The starting design was a nanobody set against a DUF2147 domain-containing protein from Maritimibacter, with its CDR loops resting mainly on the target's strands and a short connecting loop.

Target: MNTHFLKPLATVAALALSGGAAHADTGLSGTWRTATYNGDYAFVRFGPCSGKICGVVTRTFGPDGEIEGGSLGKTIVINMEPVGGGQFEGGRIRRPDTGQSAPLKLKVNGGTMTVSACLGPLCRNETWNRVQ

Starting nanobody: QVQLQESGGGLVQPGGSLRLSCAASGSLSGIDAVGWYRQAPGKQRELVAAIFTSGSTYYADSVKGRFTISRDNAKNTVYLQMNSLKPEDTAVYYCTAIDIRSAQYYWGQGTQVTVSS

Predicted starting complex, target first:
């Protein structure tokens, strides 16, 4: 919330929220390009959801350009929480077509993010890149 | 779908060796790794070793230096060479194909390994 004309009282509440929340999840918010798989990739926008961080697919691409993919508009990352050092845990990555999901870890390093889907000690890692 | 057929289990004395084989057939689409789990009586199933499509490997601490996982791509077969076997290695060993992102496991039927004098 950055609309100053709405909230004299929200200025105080915004300071409380902005001070804590902005530092806690710095770097993840915004739009990221997924790794490419068989020529396909997506843009995923991260933002607040029910006190945590979720990622929603905002654009989808195939080998020949932008498409209206089946994941478009779907939430594919849920319930991420900052744990410090640009790291986020506690959430899951979800496949929209099957409903199946796996635990997820994220590590933001500037314009790149390591995305780790894990089953116990076995993790599949990939790199997503910030869009803009 | 992937189908897994195991072989190579048996009875062996402590200090002995066995080689387990897991032949994979059917679709390997989406499979990130093939590995071995084991389950001893009254214990939870545990991951022993895995080999990723990249060739990277994982080993449980209890088997590092004694077990080696490998893959023959021409035969679509994964092997577990088990050396210096101990009584605590006694278990049913399951070959497993793993789709990590979907949290999906595909299991073989299991093969018994018994390490006993």
């Amino acid at each position: 919330m950055n609309t100053h004309f709405l909230k004299p009282l929200a200025t105080v509440a915004a300071l409380a929220l902005s001070g804590g929340a902005a530092h806690a999840d710095t770097g993840l918010s915004g739009t990221w390009r997924t790794a490419t798989y068989n020529g396909d990739y997506a843009f995923v926008r991260f933002g607040p959801c029910s006190g945590k961080i979720c990622g929603v697919v905002t654009r989808t691409f195939g080998p020949d350009g932008e498409i209206e993919g089946g994941s478009l508009g779907k939430t594919i990352v849920i319930n991420m929480e900052p744990v410090g050092g640009g790291q986020f845990e506690g959430g899951r990555i979800r496949r929209p077509d099957t409903g199946q999901s796996a635990p997820l870890k994220l590590k933001v390093n500037g314009g790149t993010m390591t995305v780790s889907a894990c089953l116990g000690p076995l993790c599949r890692n990939e790199t997503w890149n910030r869009v803009q | 779908q992937v189908q897994l057929q195991e072989s190579g289990g048996g009875l062996v004395q402590p200090g002995g060796s066995l080689r387990l084989s897991c032949a994979a057939s059917g679709s390997l689409s989406g499979i990130d790794a093939v590995g071995w789990y084991r389950q001893a009586p009254g214990k939870q199933r545990e991951l022993v070793a895995a080999i990723f499509t990249s060739g990277s490997t994982y080993y449980a601490d209890s088997v590092k230096g004694r077990f080696t996982i490998s893959r023959d791509n021409a035969k679509n077969t994964v092997y577990l060479q088990m050396n210096s076997l101990k009584p605590e290695d006694t278990a049913v060993y399951y070959c497993t194909a793993i789709d990590i992102r979907s949290a999906q496991y595909y299991w073989g039927q299991g093969t018994q390994v018994t390490v006993s004098s």

Numbering is sequential along each chain, without an antibody scheme. In CDR3, the binder's I100 lay against target A117, C118, L119 and R124, with I98 on target L119 and A103 on target S101. CDR2 placed F52 on target L122 and Y58 on target P121. The binder's D32 formed a salt bridge with target R124, and its R101 formed one with target E126. All structures and outcomes here came from prediction, not measurement, and real binding may differ.

## Mutant 1

The substitutions were F to M at position 52, which touched target L122, and S to N at position 56, which had no lasting contact. The pair was predicted to be harmless, and the baseline stayed. M52 still met target L122 and N56 remained free, so another hydrophobic side chain apparently sufficed for that contact.

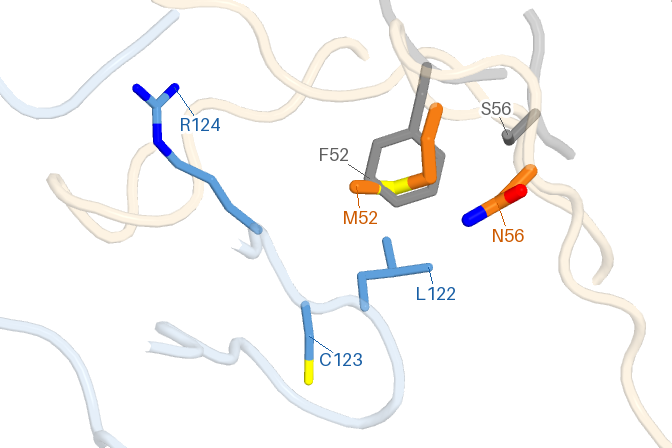
F to M at 52 and S to N at 56 near target L122, C123 and R124, with old side chains gray, new ones orange and target residues blue. Throughout, dashed lines are the polar contacts of just the one model drawn; only those that persist from model to model count as bonds in the text.

## Mutant 2

I to R at position 100 replaced the residue covering target A117, C118, L119 and R124, while A to G at position 103 removed a methyl group from target S101. Computed binding went down sharply, and no reliable pose emerged. Arginine probably suited neither the hydrophobic patch nor the positive target R124, though glycine may also have loosened CDR3.

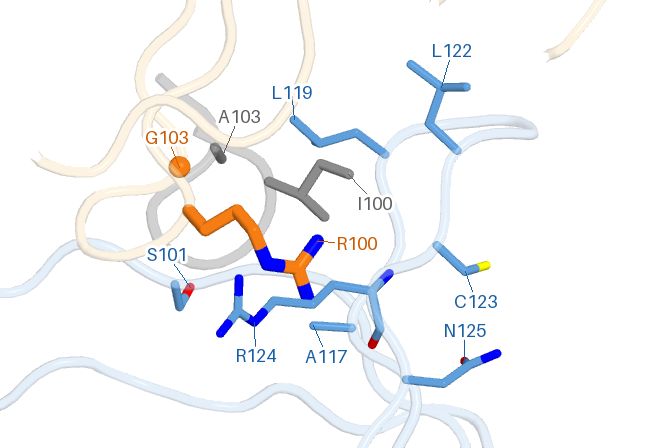
I to R at 100 and A to G at 103, overlaid near target S101, A117, L119 and R124.

## Mutant 3

This mutant combined D to R at position 32, Y to G at position 58 and I to P at position 98. The old residues met target R124, P121 and L119, respectively. It ranked far lower and could not be placed with confidence. Charge repulsion, a lost ring and a constrained backbone were all plausible causes.

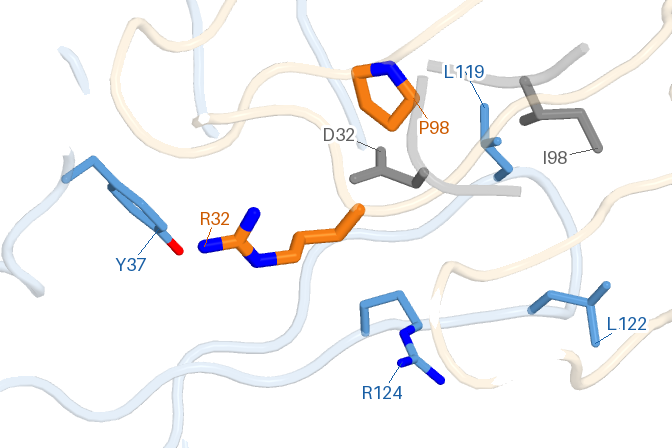
D to R at 32 and I to P at 98 near target L119, L122 and R124.

## Mutant 4

Y to K at position 58, over target P121, came with I to A at position 98, over target L119. Computed binding held about level, so the baseline was unchanged. K58 still lay on target P121, while A98 only grazed target L122. The binder's I100 gained target C123 and its Y105 hydrogen-bonded to the target L119 backbone, perhaps compensating for the smaller side chain.

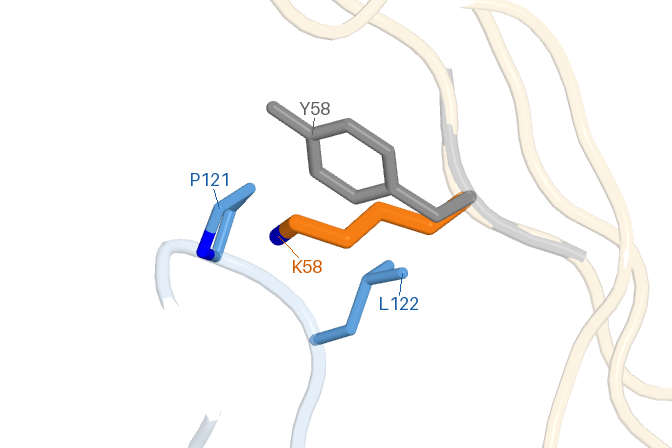
Y to K at 58, overlaid near target P121 and L122.

## Mutant 5

G to E at position 30 and V to M at position 34 changed residues without steady contacts. R to F at position 101 replaced an arginine that paired with target E126 but sat near the like-charged target R124. Together they were predicted to strengthen binding and became the baseline.

E30 formed a salt bridge with target R95, and F101 spread across target I93, R95, Q100, S101, A102 and A117. The binder's F52 also reached target C123, while M34 made no steady contact. Trading a mixed electrostatic position for broad ring packing probably helped, as could the new charge pair, but their shares were not separable.

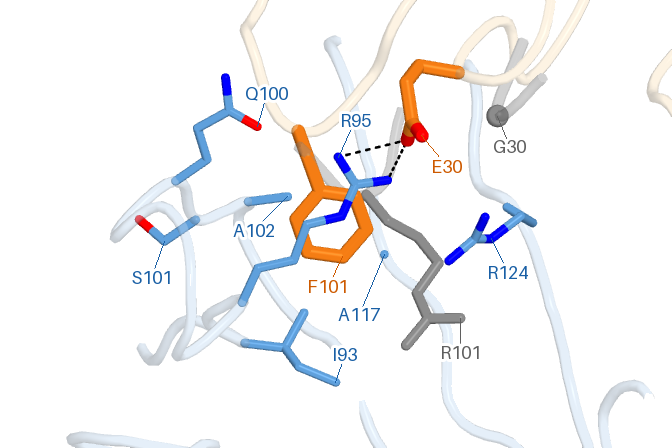
R to F at 101 and G to E at 30 near target I93, R95, Q100 and A117.

## Mutant 6

Next came A to P at position 103 and Q to E at position 104, both of which only brushed target L119 in the baseline. The pair was predicted to be very harmful, leaving no trustworthy pose. Such light contacts explained little, but proline may have distorted CDR3.

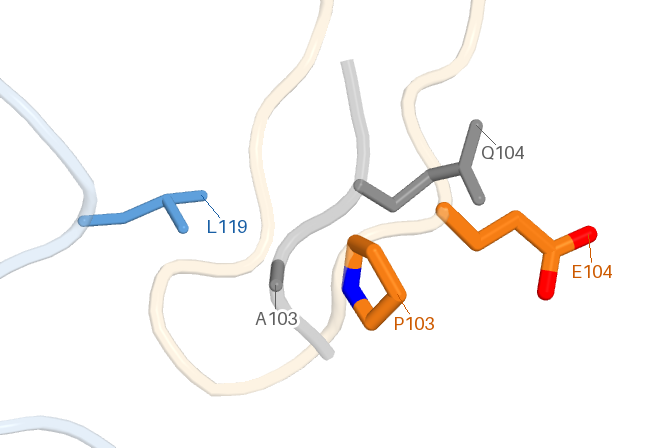
A to P at 103 and Q to E at 104 near target L119.

## Mutant 7

A to G at position 50, which rested on target L122, accompanied A to Q at position 103, at the edge of target L119. This mutant ranked higher and was carried forward. Q103 packed against target L119 and hydrogen-bonded to the target C118 backbone. G50 hardly reached target L122, and the binder's I100 and F101 lost target L119 and A102, respectively. Glutamine's reach and polar tip were the likeliest source of the gain, although it was not tested alone.

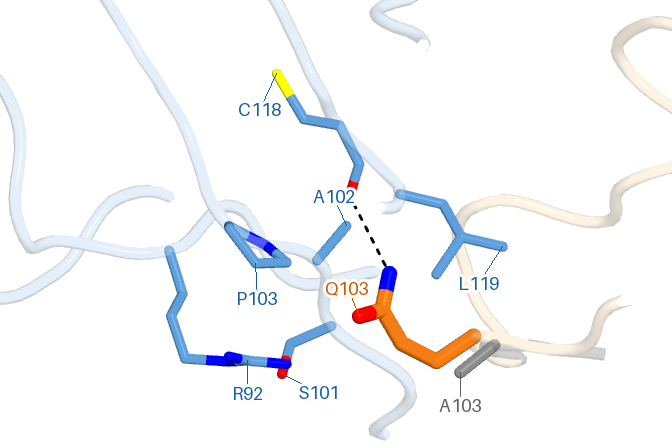
A to Q at 103 near target S101, C118 and L119.

## Mutant 8

F to M at position 52 returned, with the ring now covering target L122, C123 and R124. It was joined by D to N at position 99 and S to T at position 102, which skimmed target L119 and Q100, respectively. Computed binding fell steeply.

The pose shifted. M52 kept only target L122, while N99 grazed target Y37 and T102 packed on it, also making a backbone hydrogen bond to target R95. The binder's E30 lost its salt bridge, and its framework L47 left target P121 and L122. Methionine may have been inadequate once the ring had more partners, or the CDR3 substitutions may have moved the loop.

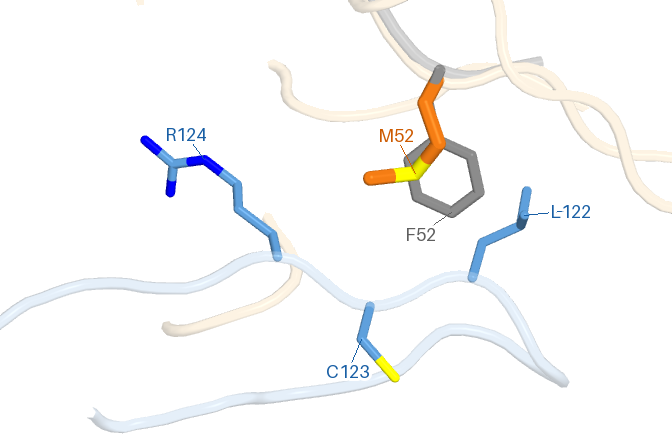
F to M at 52, overlaid near target L122, C123 and R124.

## Mutant 9

Q to E at position 104 was paired with Y to F at position 105. The glutamine had brushed target L119, and the tyrosine had packed against it. The mutant ranked far below the baseline, with no dependable pose to show whether the added charge or the missing hydroxyl mattered.

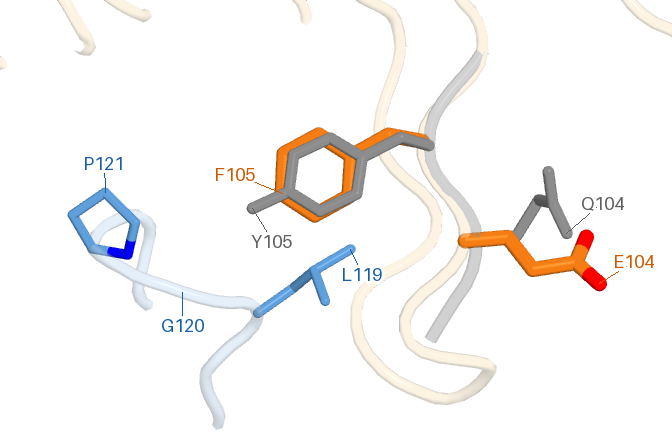
Y to F at 105 and Q to E at 104, overlaid near target L119, G120 and P121.

## Mutant 10

Q to E at position 104 and Y to F at position 105, both beside target L119, were repeated with G to A at position 50, which barely reached target L122. The combination was predicted to weaken binding greatly. In a shifted pose, E104 paired with target R95, F105 moved onto target Q100 and A50 grazed target L119. The binder's E30 bridge and its L47 contacts with target P121 and L122 disappeared, and the new salt bridge apparently could not make up for them.

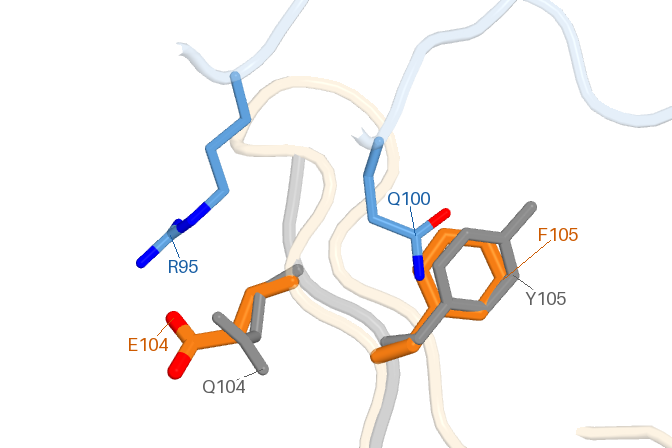
Y to F at 105 and Q to E at 104, overlaid near target R95 and Q100.

## Mutant 11

The substitutions were I to F at position 100, on target A117, C118 and R124, and F to S at position 101, on target I93, R95, Q100 and S101. They were predicted to be severely harmful, and the placement became uncertain. Serine could hardly cover the ring's surface, and phenylalanine may have crowded the isoleucine's site.

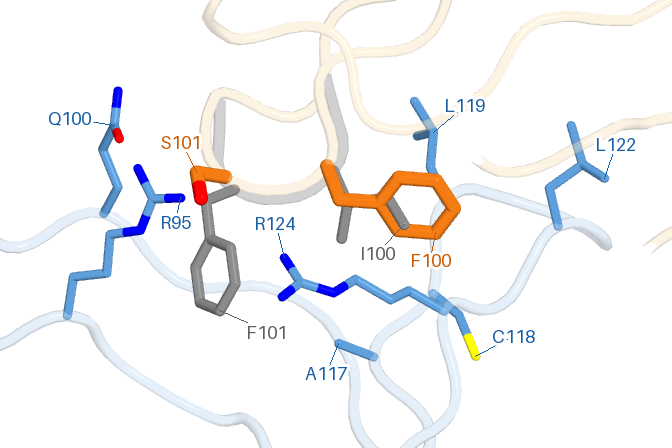
I to F at 100 and F to S at 101, overlaid near target R95, Q100, A117 and R124.

## Mutant 12

This mutant carried E to I at position 30, I to L at position 100 and Q to L at position 103. The old residues supplied the bridge to target R95, packing around target A117 and the hydrogen bond to target C118, respectively. Computed binding dropped a long way. The binder moved, leaving I30 without a partner, L100 on target R124 alone and L103 on target I93, R94, R95 and S101. The polar contacts may have fixed the orientation in a way that hydrophobic packing could not.

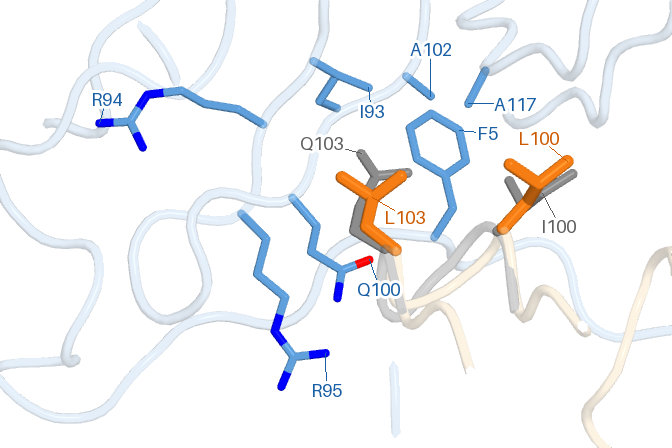
Q to L at 103 and I to L at 100, overlaid near target I93, R94 and R95.

## Mutant 13

F to R at position 101 and Q to A at position 103 restored the starting residues, replacing the ring on target I93 and R95 and the hydrogen bond to target C118. The result ranked much lower. The pose changed, with R101 again between target E126 and the like-charged R124, A103 on target A102, and the binder's E30 bridge gone. This supported the joint value of F101 and Q103.

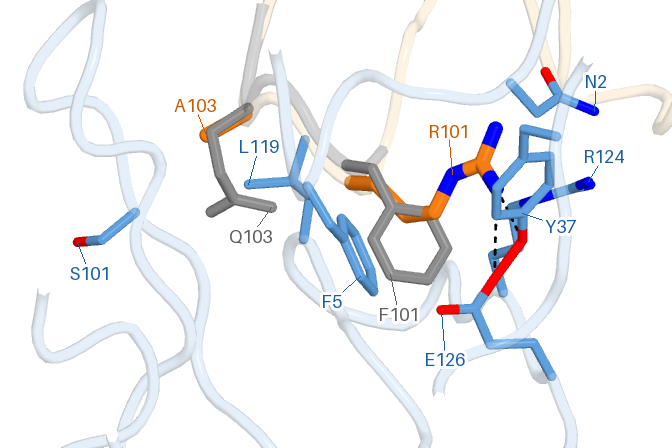
F to R at 101 and Q to A at 103, overlaid near target S101, R124 and E126.

## Mutant 14

G to A at position 50 and Q to E at position 104 changed residues that lightly touched target L122 and L119, respectively. Computed binding went up, making this the baseline. A50 regained packing on target L122, a plausible benefit, while E104 still only brushed target L119.

Mutant 10 differed solely by having F105, so losing the tyrosine hydroxyl was very costly in this background, although the contacts did not show why. The result also made F105 and P103 the likelier problems in mutants 9 and 6.

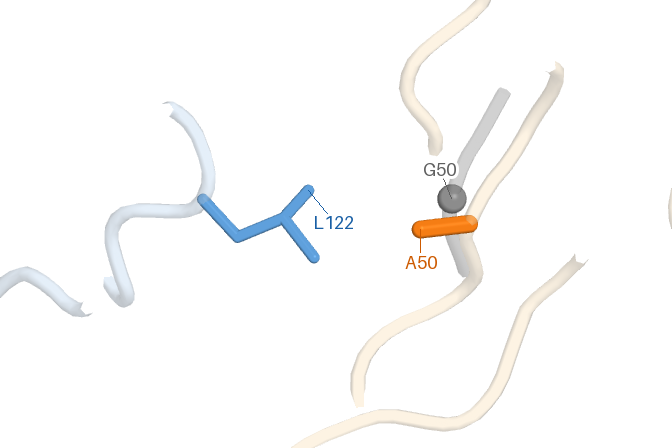
G to A at 50 beside target L122.

## Mutant 15

F to I at position 52, which spanned target L122, C123 and R124, came with Y to W at position 58, which now lay on target L122. The pair was predicted to weaken binding substantially. I52 retained only target L122, while W58 touched target P121 and L122. Despite some new CDR3 contacts, the binder's I98 lost both target leucines and its F101 lost target Q100. Isoleucine probably lacked the ring's reach, though tryptophan's bulk could also have disturbed the fit.

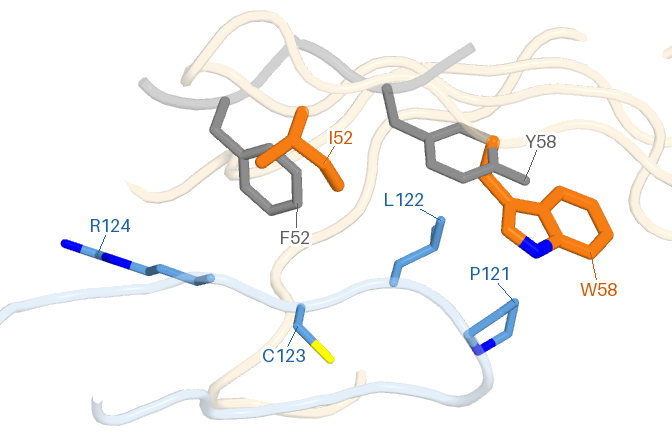
F to I at 52 and Y to W at 58 near target P121, L122, C123 and R124.

## Mutant 16

E to P at position 30 and D to E at position 32 altered the partners of target R95 and R124, respectively, while S to D at position 102 changed a residue grazing target Q100. The mutant ranked far lower, and no convincing pose was found. Proline removed one charge pair and the longer acid may have misaligned the other, but the cause remained unresolved.

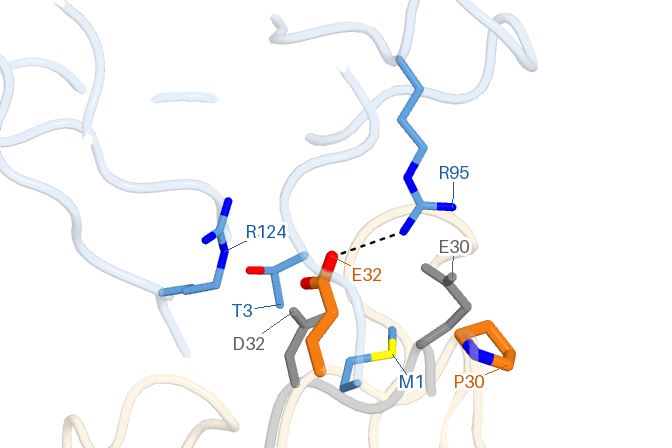
D to E at 32 and E to P at 30 near target R95 and R124.

## What the predictions favored

Mutant 14 was the best design, ranking far higher than the start with a confidently predicted interface. It differed by E30, M34, F101, Q103 and E104.

Final nanobody: QVQLQESGGGLVQPGGSLRLSCAASGSLSEIDAMGWYRQAPGKQRELVAAIFTSGSTYYADSVKGRFTISRDNAKNTVYLQMNSLKPEDTAVYYCTAIDIFSQEYYWGQGTQVTVSS

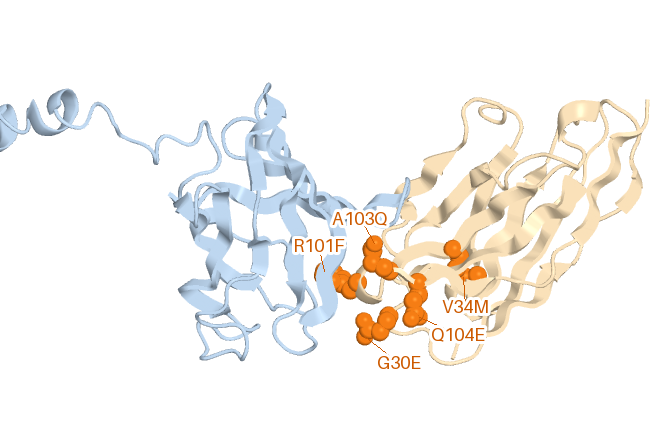
The final complex, with the target pale blue, the binder pale orange and side chains differing from the start as orange spheres.

The predictions favored hydrophobic cover for target L119, P121 and L122, supplied by the binder's L47, A50, F52, Y58, I98 and Y105. Early on, positions 52, 58 and 98 tolerated some change, but later mutants lacking F52 fared poorly. In CDR3, the preferred side chains were isoleucine at 100 against target A117 and C118, an aromatic ring at 101 against target I93 and R95, glutamine at 103 to reach the target C118 backbone, and tyrosine rather than phenylalanine at 105. Acids at binder positions 30 and 32 matched target R95 and R124.

Since substitutions came in groups, most cautions were inferences. The predictions argued against positive charges near target R124, prolines in the contacting loops, and trading the binder's salt bridges or backbone hydrogen bond for extra hydrophobic contact.